Engineer: The target is a Sulfolobales protein containing a dinitrogenase iron-molybdenum cofactor biosynthesis domain. Its sequence is MRIAIPVTNGYVEGPGEALKVQIYEVEGQEYKLIEEYENPALKAMAVRGAHMLKSAIDRGVNAVIVAEMGPPGLRLLQNYKIKAYLAEGLDVKTAIEKFIKGELPELIKPTHEEHHHHHHYY

The starting binder, a nanobody numbered sequentially along its chain, is EVQLVESGGGLVQPGGSLRLSCAASGFPFSRFSIAWFRQAPGKEREGVSGIRLSDGSTYYADSVKGRFTISSDNAKNTVYLQMNSLRPEDTAVYYCARRSSGRWNILNVDRYVYWGKGTLVTVSS

Predicted starting complex, target first:
Amino acid sequence: MRIAIPVTNGYVEGPGEALKVQIYEVEGQEYKLIEEYENPALKAMAVRGAHMLKSAIDRGVNAVIVAEMGPPGLRLLQNYKIKAYLAEGLDVKTAIEKFIKGELPELIKPTHEEHHHHHHYY
Amino acid sequence: EVQLVESGGGLVQPGGSLRLSCAASGFPFSRFSIAWFRQAPGKEREGVSGIRLSDGSTYYADSVKGRFTISSDNAKNTVYLQMNSLRPEDTAVYYCARRSSGRWNILNVDRYVYWGKGTLVTVSS
């Protein structure tokens, strides 16, 4: 199966925050990196996480491992029947190993909300 | 278990200084972002200052720039807020909060899930 992971300096981050996206092929207890690319979220003006997730969808992923997930991103994944898993504060190796063991919580709700009264400039 | 414990609040005269501490435990400290928020009576909780612990980047609300300084001691898993030139308008309960490491919307209250109980700062003559 294929998984996407937003990564900065070897650590899992949010889809809108990470510098790179890594695509892994996972089979049984084994996994390998098959692609790494610049996160399209970095060039987006709005809904940054959804741009990362769309790029992963286009690469045929079955799941994502993320450090956070907003409402638009989760809705997008649900529309494509792609599962999201939470890996706060984990390096990529640890996150994938926990995923294989079924130890990462699945995200069925966003980790945070987004409101229009927020300061968008920080 | 994630814990955030604020301390250092108190009564101080206008123009005075206080240093707040946020002692953190239960998570890999350097992989997260921590911010200070404050809430005055009858007002919404507002962002004051934040730090991305993975690279040390700091963020300030315009109302506190030049007066407040956020810092960390990663060996002690502690974030500090040095508050100088305090004004009556700075009177509030101050909270520290944690989120996943990030660089966008760092002072947005909705991005934070884990909160301390707060420490009261009163600036009054």

What is the site like?

Analyst: It is mostly loops, with the target's acidic E13, E17, E68 and E88 near its aromatic Y11. The structures and binding effects here are all computed, not measured. Each step is compared with the reference, the best design so far.

Engineer: Does changing N108Y and D110H in the binder's CDR3 gain or lose affinity?

Analyst: It loses a great deal of predicted affinity. N108 has no stable contact and D110 only grazes the target's H112, E113 and H115, so lost contacts hardly explain why the variant has no reliable pose.

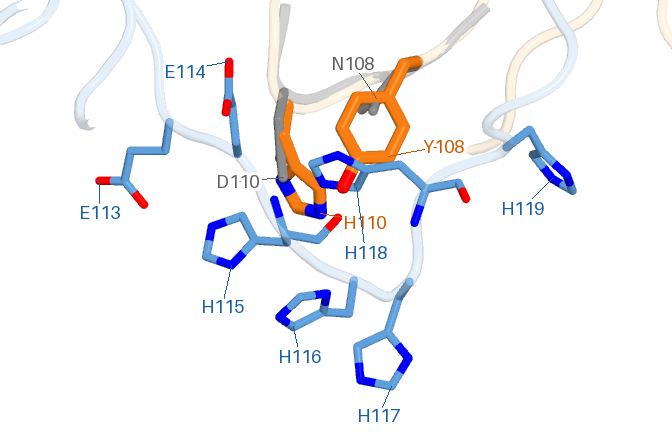
N108Y and D110H overlaid on the earlier pose near target E113 to H119, with old side chains gray, new ones orange and target residues blue. Throughout, dashed lines are the polar contacts of just the one model drawn; a bond that most other predictions lack is treated as absent in the text.

Engineer: Are S30K and R31G in CDR1 likely to strengthen binding?

Analyst: Yes, likely by a lot. K30 lies against the target's Y11, which serine did not, while G31 gives up arginine's packing on Y11 and G89. The binder shifts, and its R52 and S54 gain hydrogen bonds to target E17 and N9. Lysine's long chain may suit the aromatic ring, but neither change is tested alone. This becomes the reference.

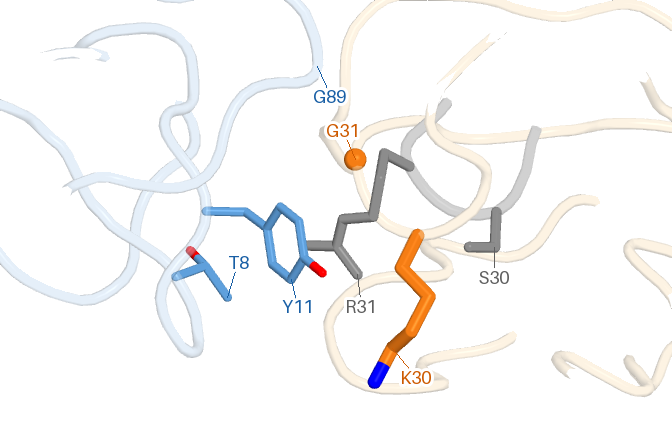
S30K and R31G beside target T8, Y11 and G89.

Engineer: Do G31V in CDR1 and G102E in CDR3 reduce affinity?

Analyst: Yes, predicted affinity falls sharply, with no dependable pose. Both glycines only brush the target, G102 at E13 and E17. A glutamate there may be repelled, or either side chain may crowd its loop.

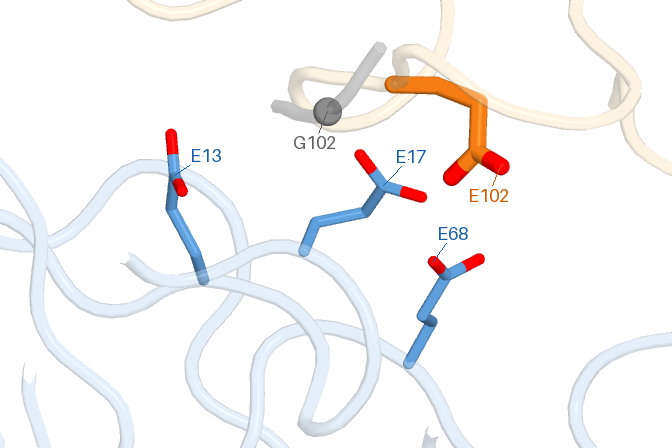
G102E beside target E13, E17 and E68.

Engineer: True or false: with R99Q, S101N and D110R in CDR3, it binds less tightly than the reference.

Analyst: True, far less tightly in the prediction, and its placement is uncertain. R99 forms salt bridges with target E17 and E68, which neutral glutamine cannot, and S101 hydrogen-bonds to E13. Disturbing either could matter.

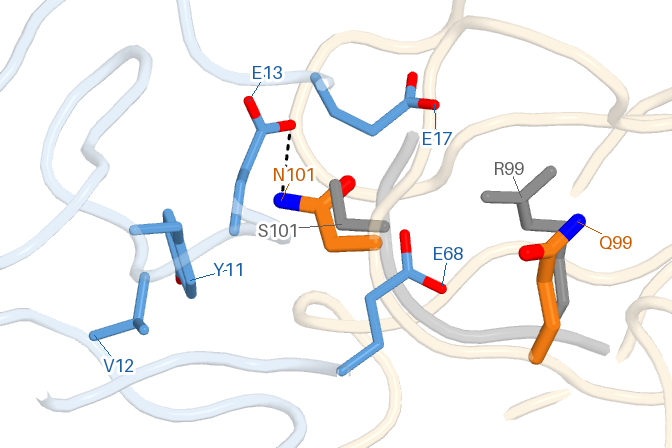
R99Q and S101N near target E13, E17 and E68.

Engineer: What do G31R in CDR1 and W104F in CDR3 do to affinity?

Analyst: The computed loss is large. R31 contacts target Y11 and G89, but the binder shifts and K30 leaves Y11. F104 loses tryptophan's hydrogen bond to the G16 backbone and adds packing on L42. This step cannot separate their effects.

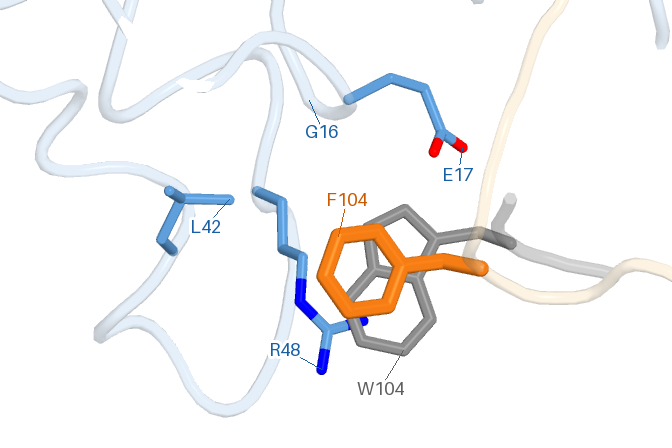
W104F among target G16, E17, L42 and R48.

Engineer: Is S101G in CDR3 likely to strengthen binding?

Analyst: No, it probably weakens it greatly. Serine's hydroxyl bonds to the target's E13. Glycine has no such group, and contacts around E17 rearrange, suggesting that the serine also steadies the loop.

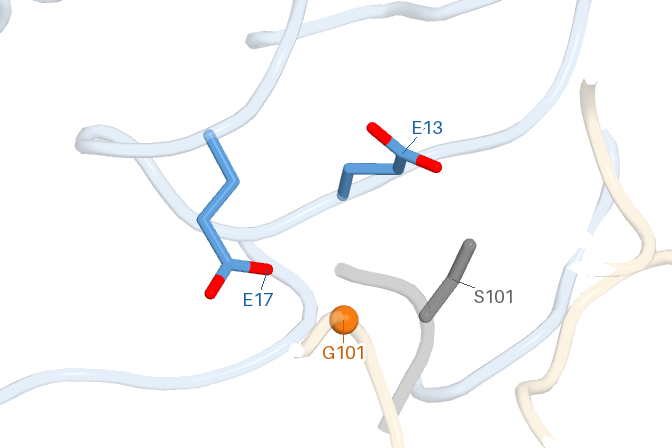
S101G beside target E13 and E17.

Engineer: Does S54H in CDR2 reduce affinity?

Analyst: Yes, predicted affinity decreases. Histidine keeps serine's bonds to target N9 and E13 and adds packing on T8 and N9. However, binder K30, R52 and D55 each lose a contact, so the ring may displace its neighbours.

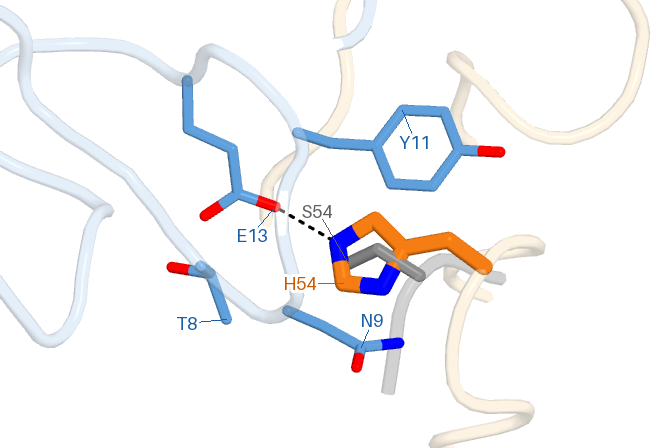
S54H among target T8, N9, Y11 and E13.

Engineer: True or false: R111L in CDR3 makes it bind less tightly.

Analyst: True, the modelled binding is much weaker, with no trustworthy pose. R111 pairs with the target's E68, and greasy leucine presumably leaves that charge poorly satisfied.

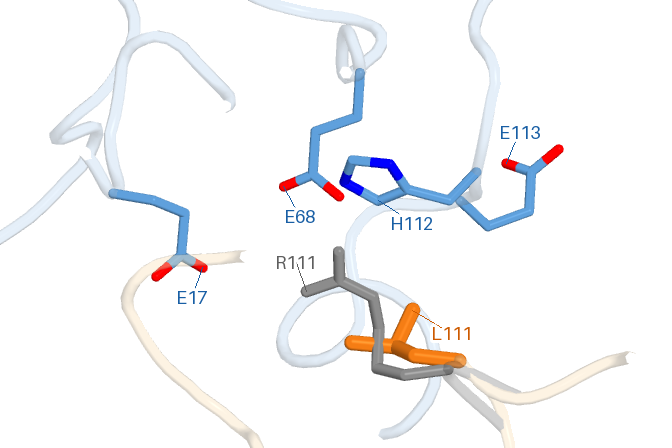
R111L overlaid on the earlier pose near target E17, E68 and H112.

Engineer: Do F32Y in CDR1, with S100H and N108R in CDR3, gain or lose affinity?

Analyst: They are predicted to lose heavily. Y32 rests on target E88 and G89 as phenylalanine does, and position 108 stays marginal. H100 bonds to E88 through its backbone instead of a serine hydroxyl. That is a possible cause, though the contacts change little.

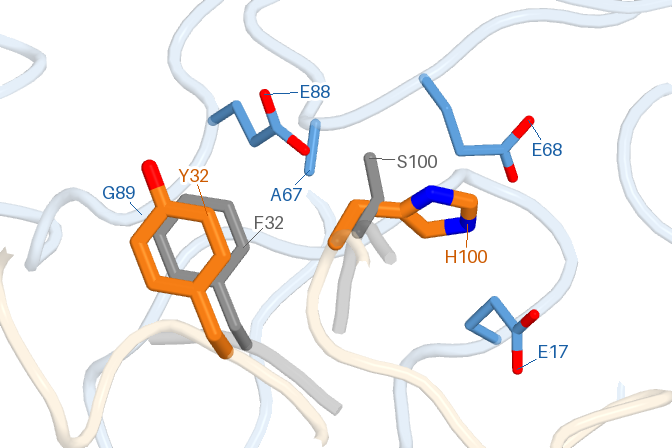
F32Y and S100H near target E68, E88 and G89.

Engineer: Are S33I in CDR1, with W104F and D110S in CDR3, likely to strengthen binding?

Analyst: Yes, likely, and this becomes the reference. Neither I33 nor S110 holds a target contact, though losing aspartate may help near an acidic surface. F104 again trades the G16 bond for L42 packing, while binder R103 gains bonds to target T8, E13 and E17 and R52 loses its own. No single change earns the credit, but phenylalanine appears acceptable, casting suspicion on G31R in the earlier pair.

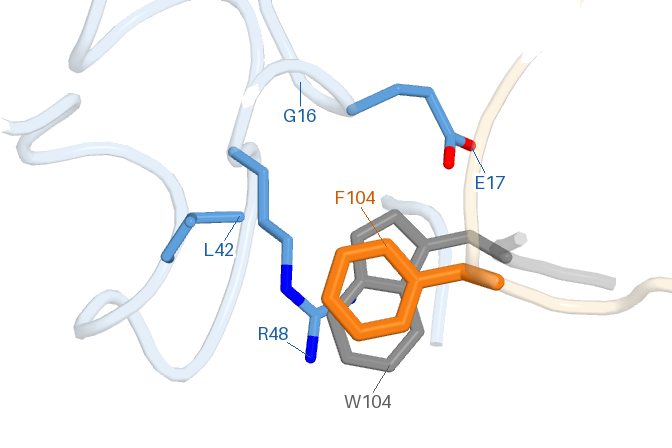
W104F beside target G16, E17, L42 and R48.

Engineer: Do G102K, R103F and S110T in CDR3 reduce affinity?

Analyst: Yes, the predicted drop is steep, and no pose is convincing. Phenylalanine cannot reproduce R103's side-chain bonds to target T8, E13 and E17. Lysine may also overfill glycine's place, while S110 has no contact to lose.

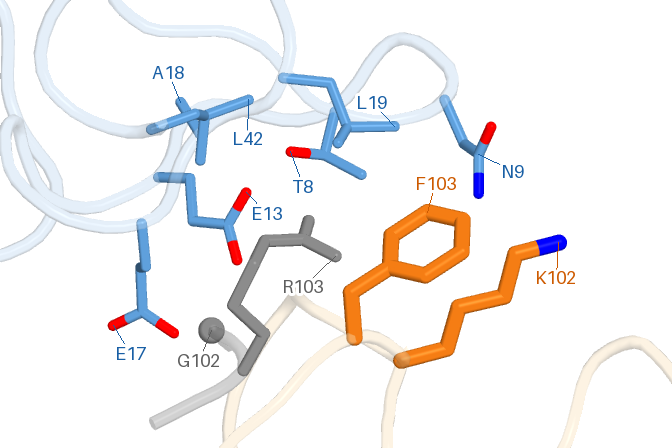
G102K and R103F near target T8, E13, E17 and L19.

Engineer: True or false: F32I in CDR1 with R103K in CDR3 binds less tightly.

Analyst: True, by a wide computed margin. Isoleucine loses the ring's packing on target E88 and only skims G89. Lysine retains just a backbone bond to E17, and the binder shifts. Both losses could contribute.

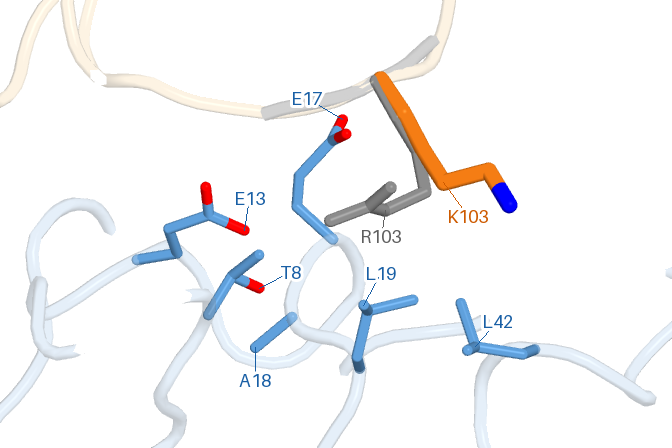
R103K near target T8, E13, E17 and L19.

Engineer: How does S100M in CDR3 affect affinity?

Analyst: It is expected to lower it greatly. Methionine packs against target A67 and E88 but loses serine's hydrogen bonds to both, and binder R98 loses its E88 salt bridge. This spot seems to favor a small polar residue.

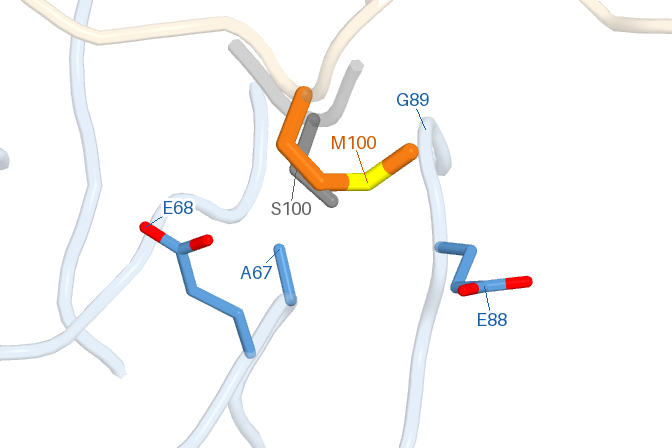
S100M among target A67, E68, E88 and G89.

Engineer: Is S101G likely to strengthen binding in the current reference?

Analyst: No, it probably weakens it, though less severely than before. The hydrogen bond to target E13 disappears again, and binder S100 stops packing on E88. The hydroxyl seems useful in both backgrounds.

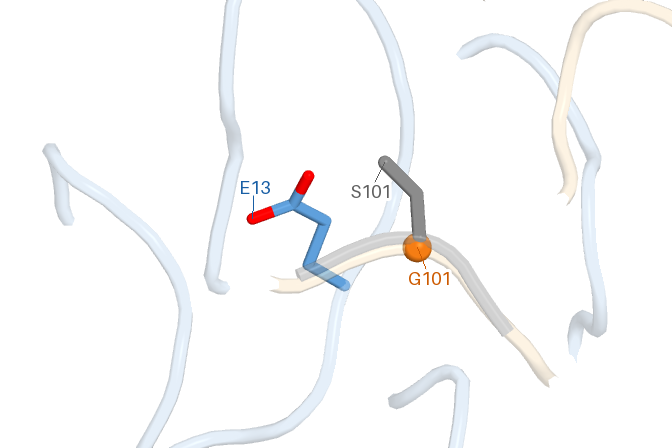
S101G beside target E13.

Engineer: Do R98Q and R111K in CDR3 reduce affinity?

Analyst: Yes, drastically in the prediction, leaving the pose unresolved. R98 pairs with target E88, and R111 with E17 and E68. Glutamine removes one charge, and shorter lysine may struggle to span two acids.

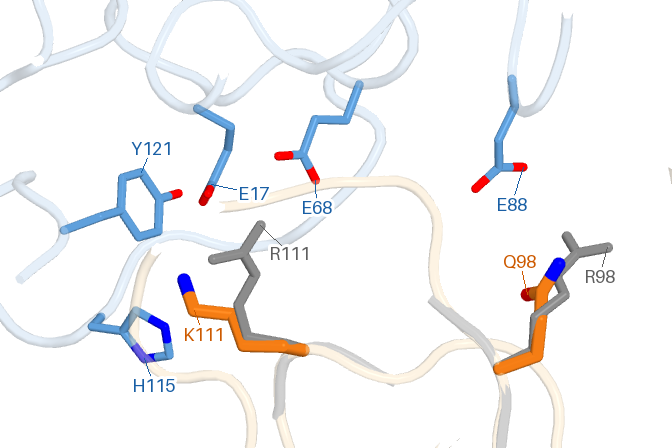
R98Q and R111K overlaid on the earlier pose near target E17, E68 and E88.

Engineer: True or false: G102P and F104S in CDR3 loosen binding.

Analyst: True, predicted binding is far weaker, without a credible pose. Serine cannot replace F104's ring against target E17, L42 and R48, and proline may forbid a bend that glycine allows.

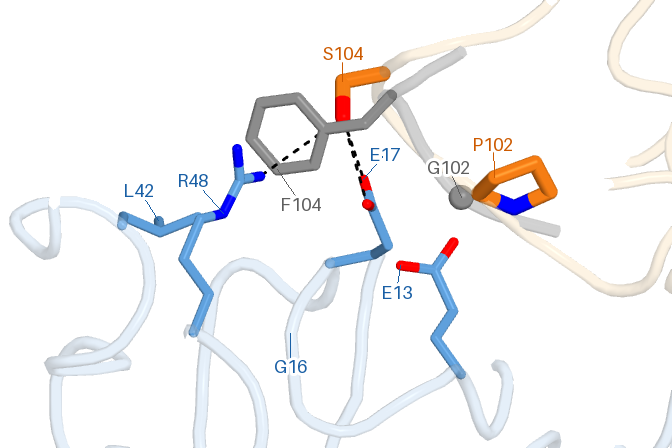
G102P and F104S near target E13, E17, L42 and R48.

Engineer: Does R103K alone gain or lose affinity?

Analyst: It loses much of its modelled affinity. The backbone bond to target E17 survives, but the side-chain bonds to T8, E13 and E17 and the packing on L19 vanish. Charge alone seems insufficient without arginine's reach and multiple hydrogen-bond donors.

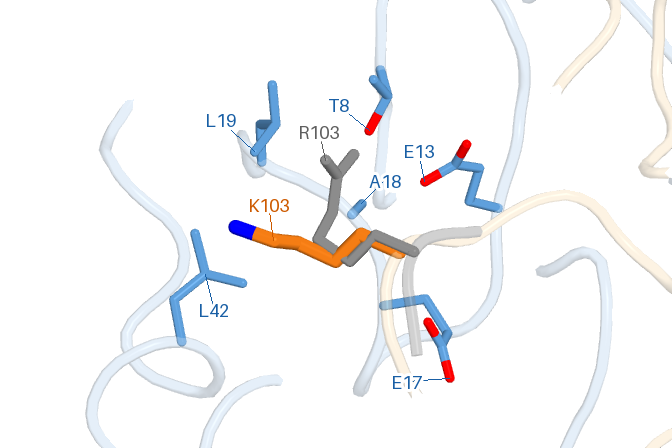
R103K beside target T8, E13, E17 and L19.

Engineer: Is V113K in CDR3 likely to strengthen binding?

Analyst: Yes, likely. Valine makes no lasting contact, whereas lysine reaches the target's T111 backbone with a hydrogen bond, and its charge may suit the acidic site. Binder R103 loses its T8 and E13 bonds, so those two appear dispensable here. This becomes the reference.

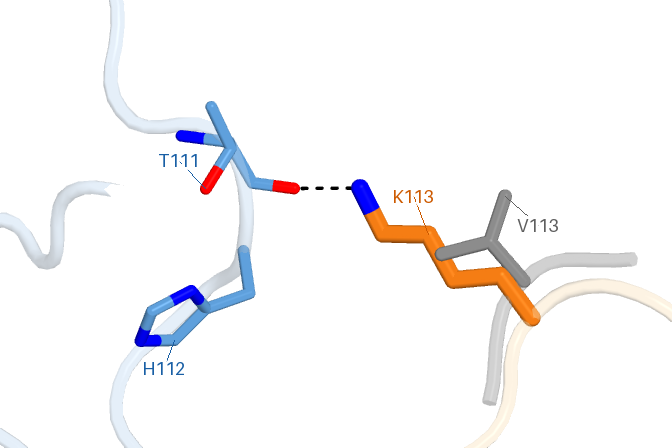
V113K beside target T111 and H112.

Engineer: Which design is best overall?

Analyst: That last one, carrying S30K, R31G, S33I, W104F, D110S and V113K. It is predicted to bind far better than the start, with a confidently modelled interface. Its sequence is EVQLVESGGGLVQPGGSLRLSCAASGFPFKGFIIAWFRQAPGKEREGVSGIRLSDGSTYYADSVKGRFTISSDNAKNTVYLQMNSLRPEDTAVYYCARRSSGRFNILNVSRYKYWGKGTLVTVSS

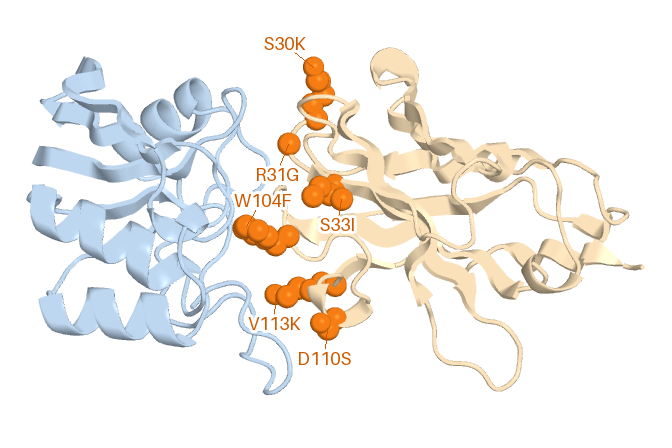
The final complex, with the target pale blue, the binder pale orange and side chains that differ from the start as orange spheres.

Engineer: What does this target want from a binder?

Analyst: The predictions favor a positively charged CDR3 with precise hydrogen bonding. Binder R98 pairs with target E88, R99 with E17, and R111 with E17 and E68, while R103 holds the E17 backbone and K113 reaches T111. Small hydroxyl side chains at binder positions 100 and 101 suit target E88 and E13.

Around that core, they favor binder aromatics at 32, against E88 and G89, and at 104, against L42 and R48. Binder K30 and a small residue at 54 fit alongside target Y11. Glycine looks safest at binder positions 31 and 102, although that evidence comes from combined changes. The predictions disfavor replacing the CDR3 arginines, even with lysine, enlarging S54 or S100, and removing the S101 hydroxyl.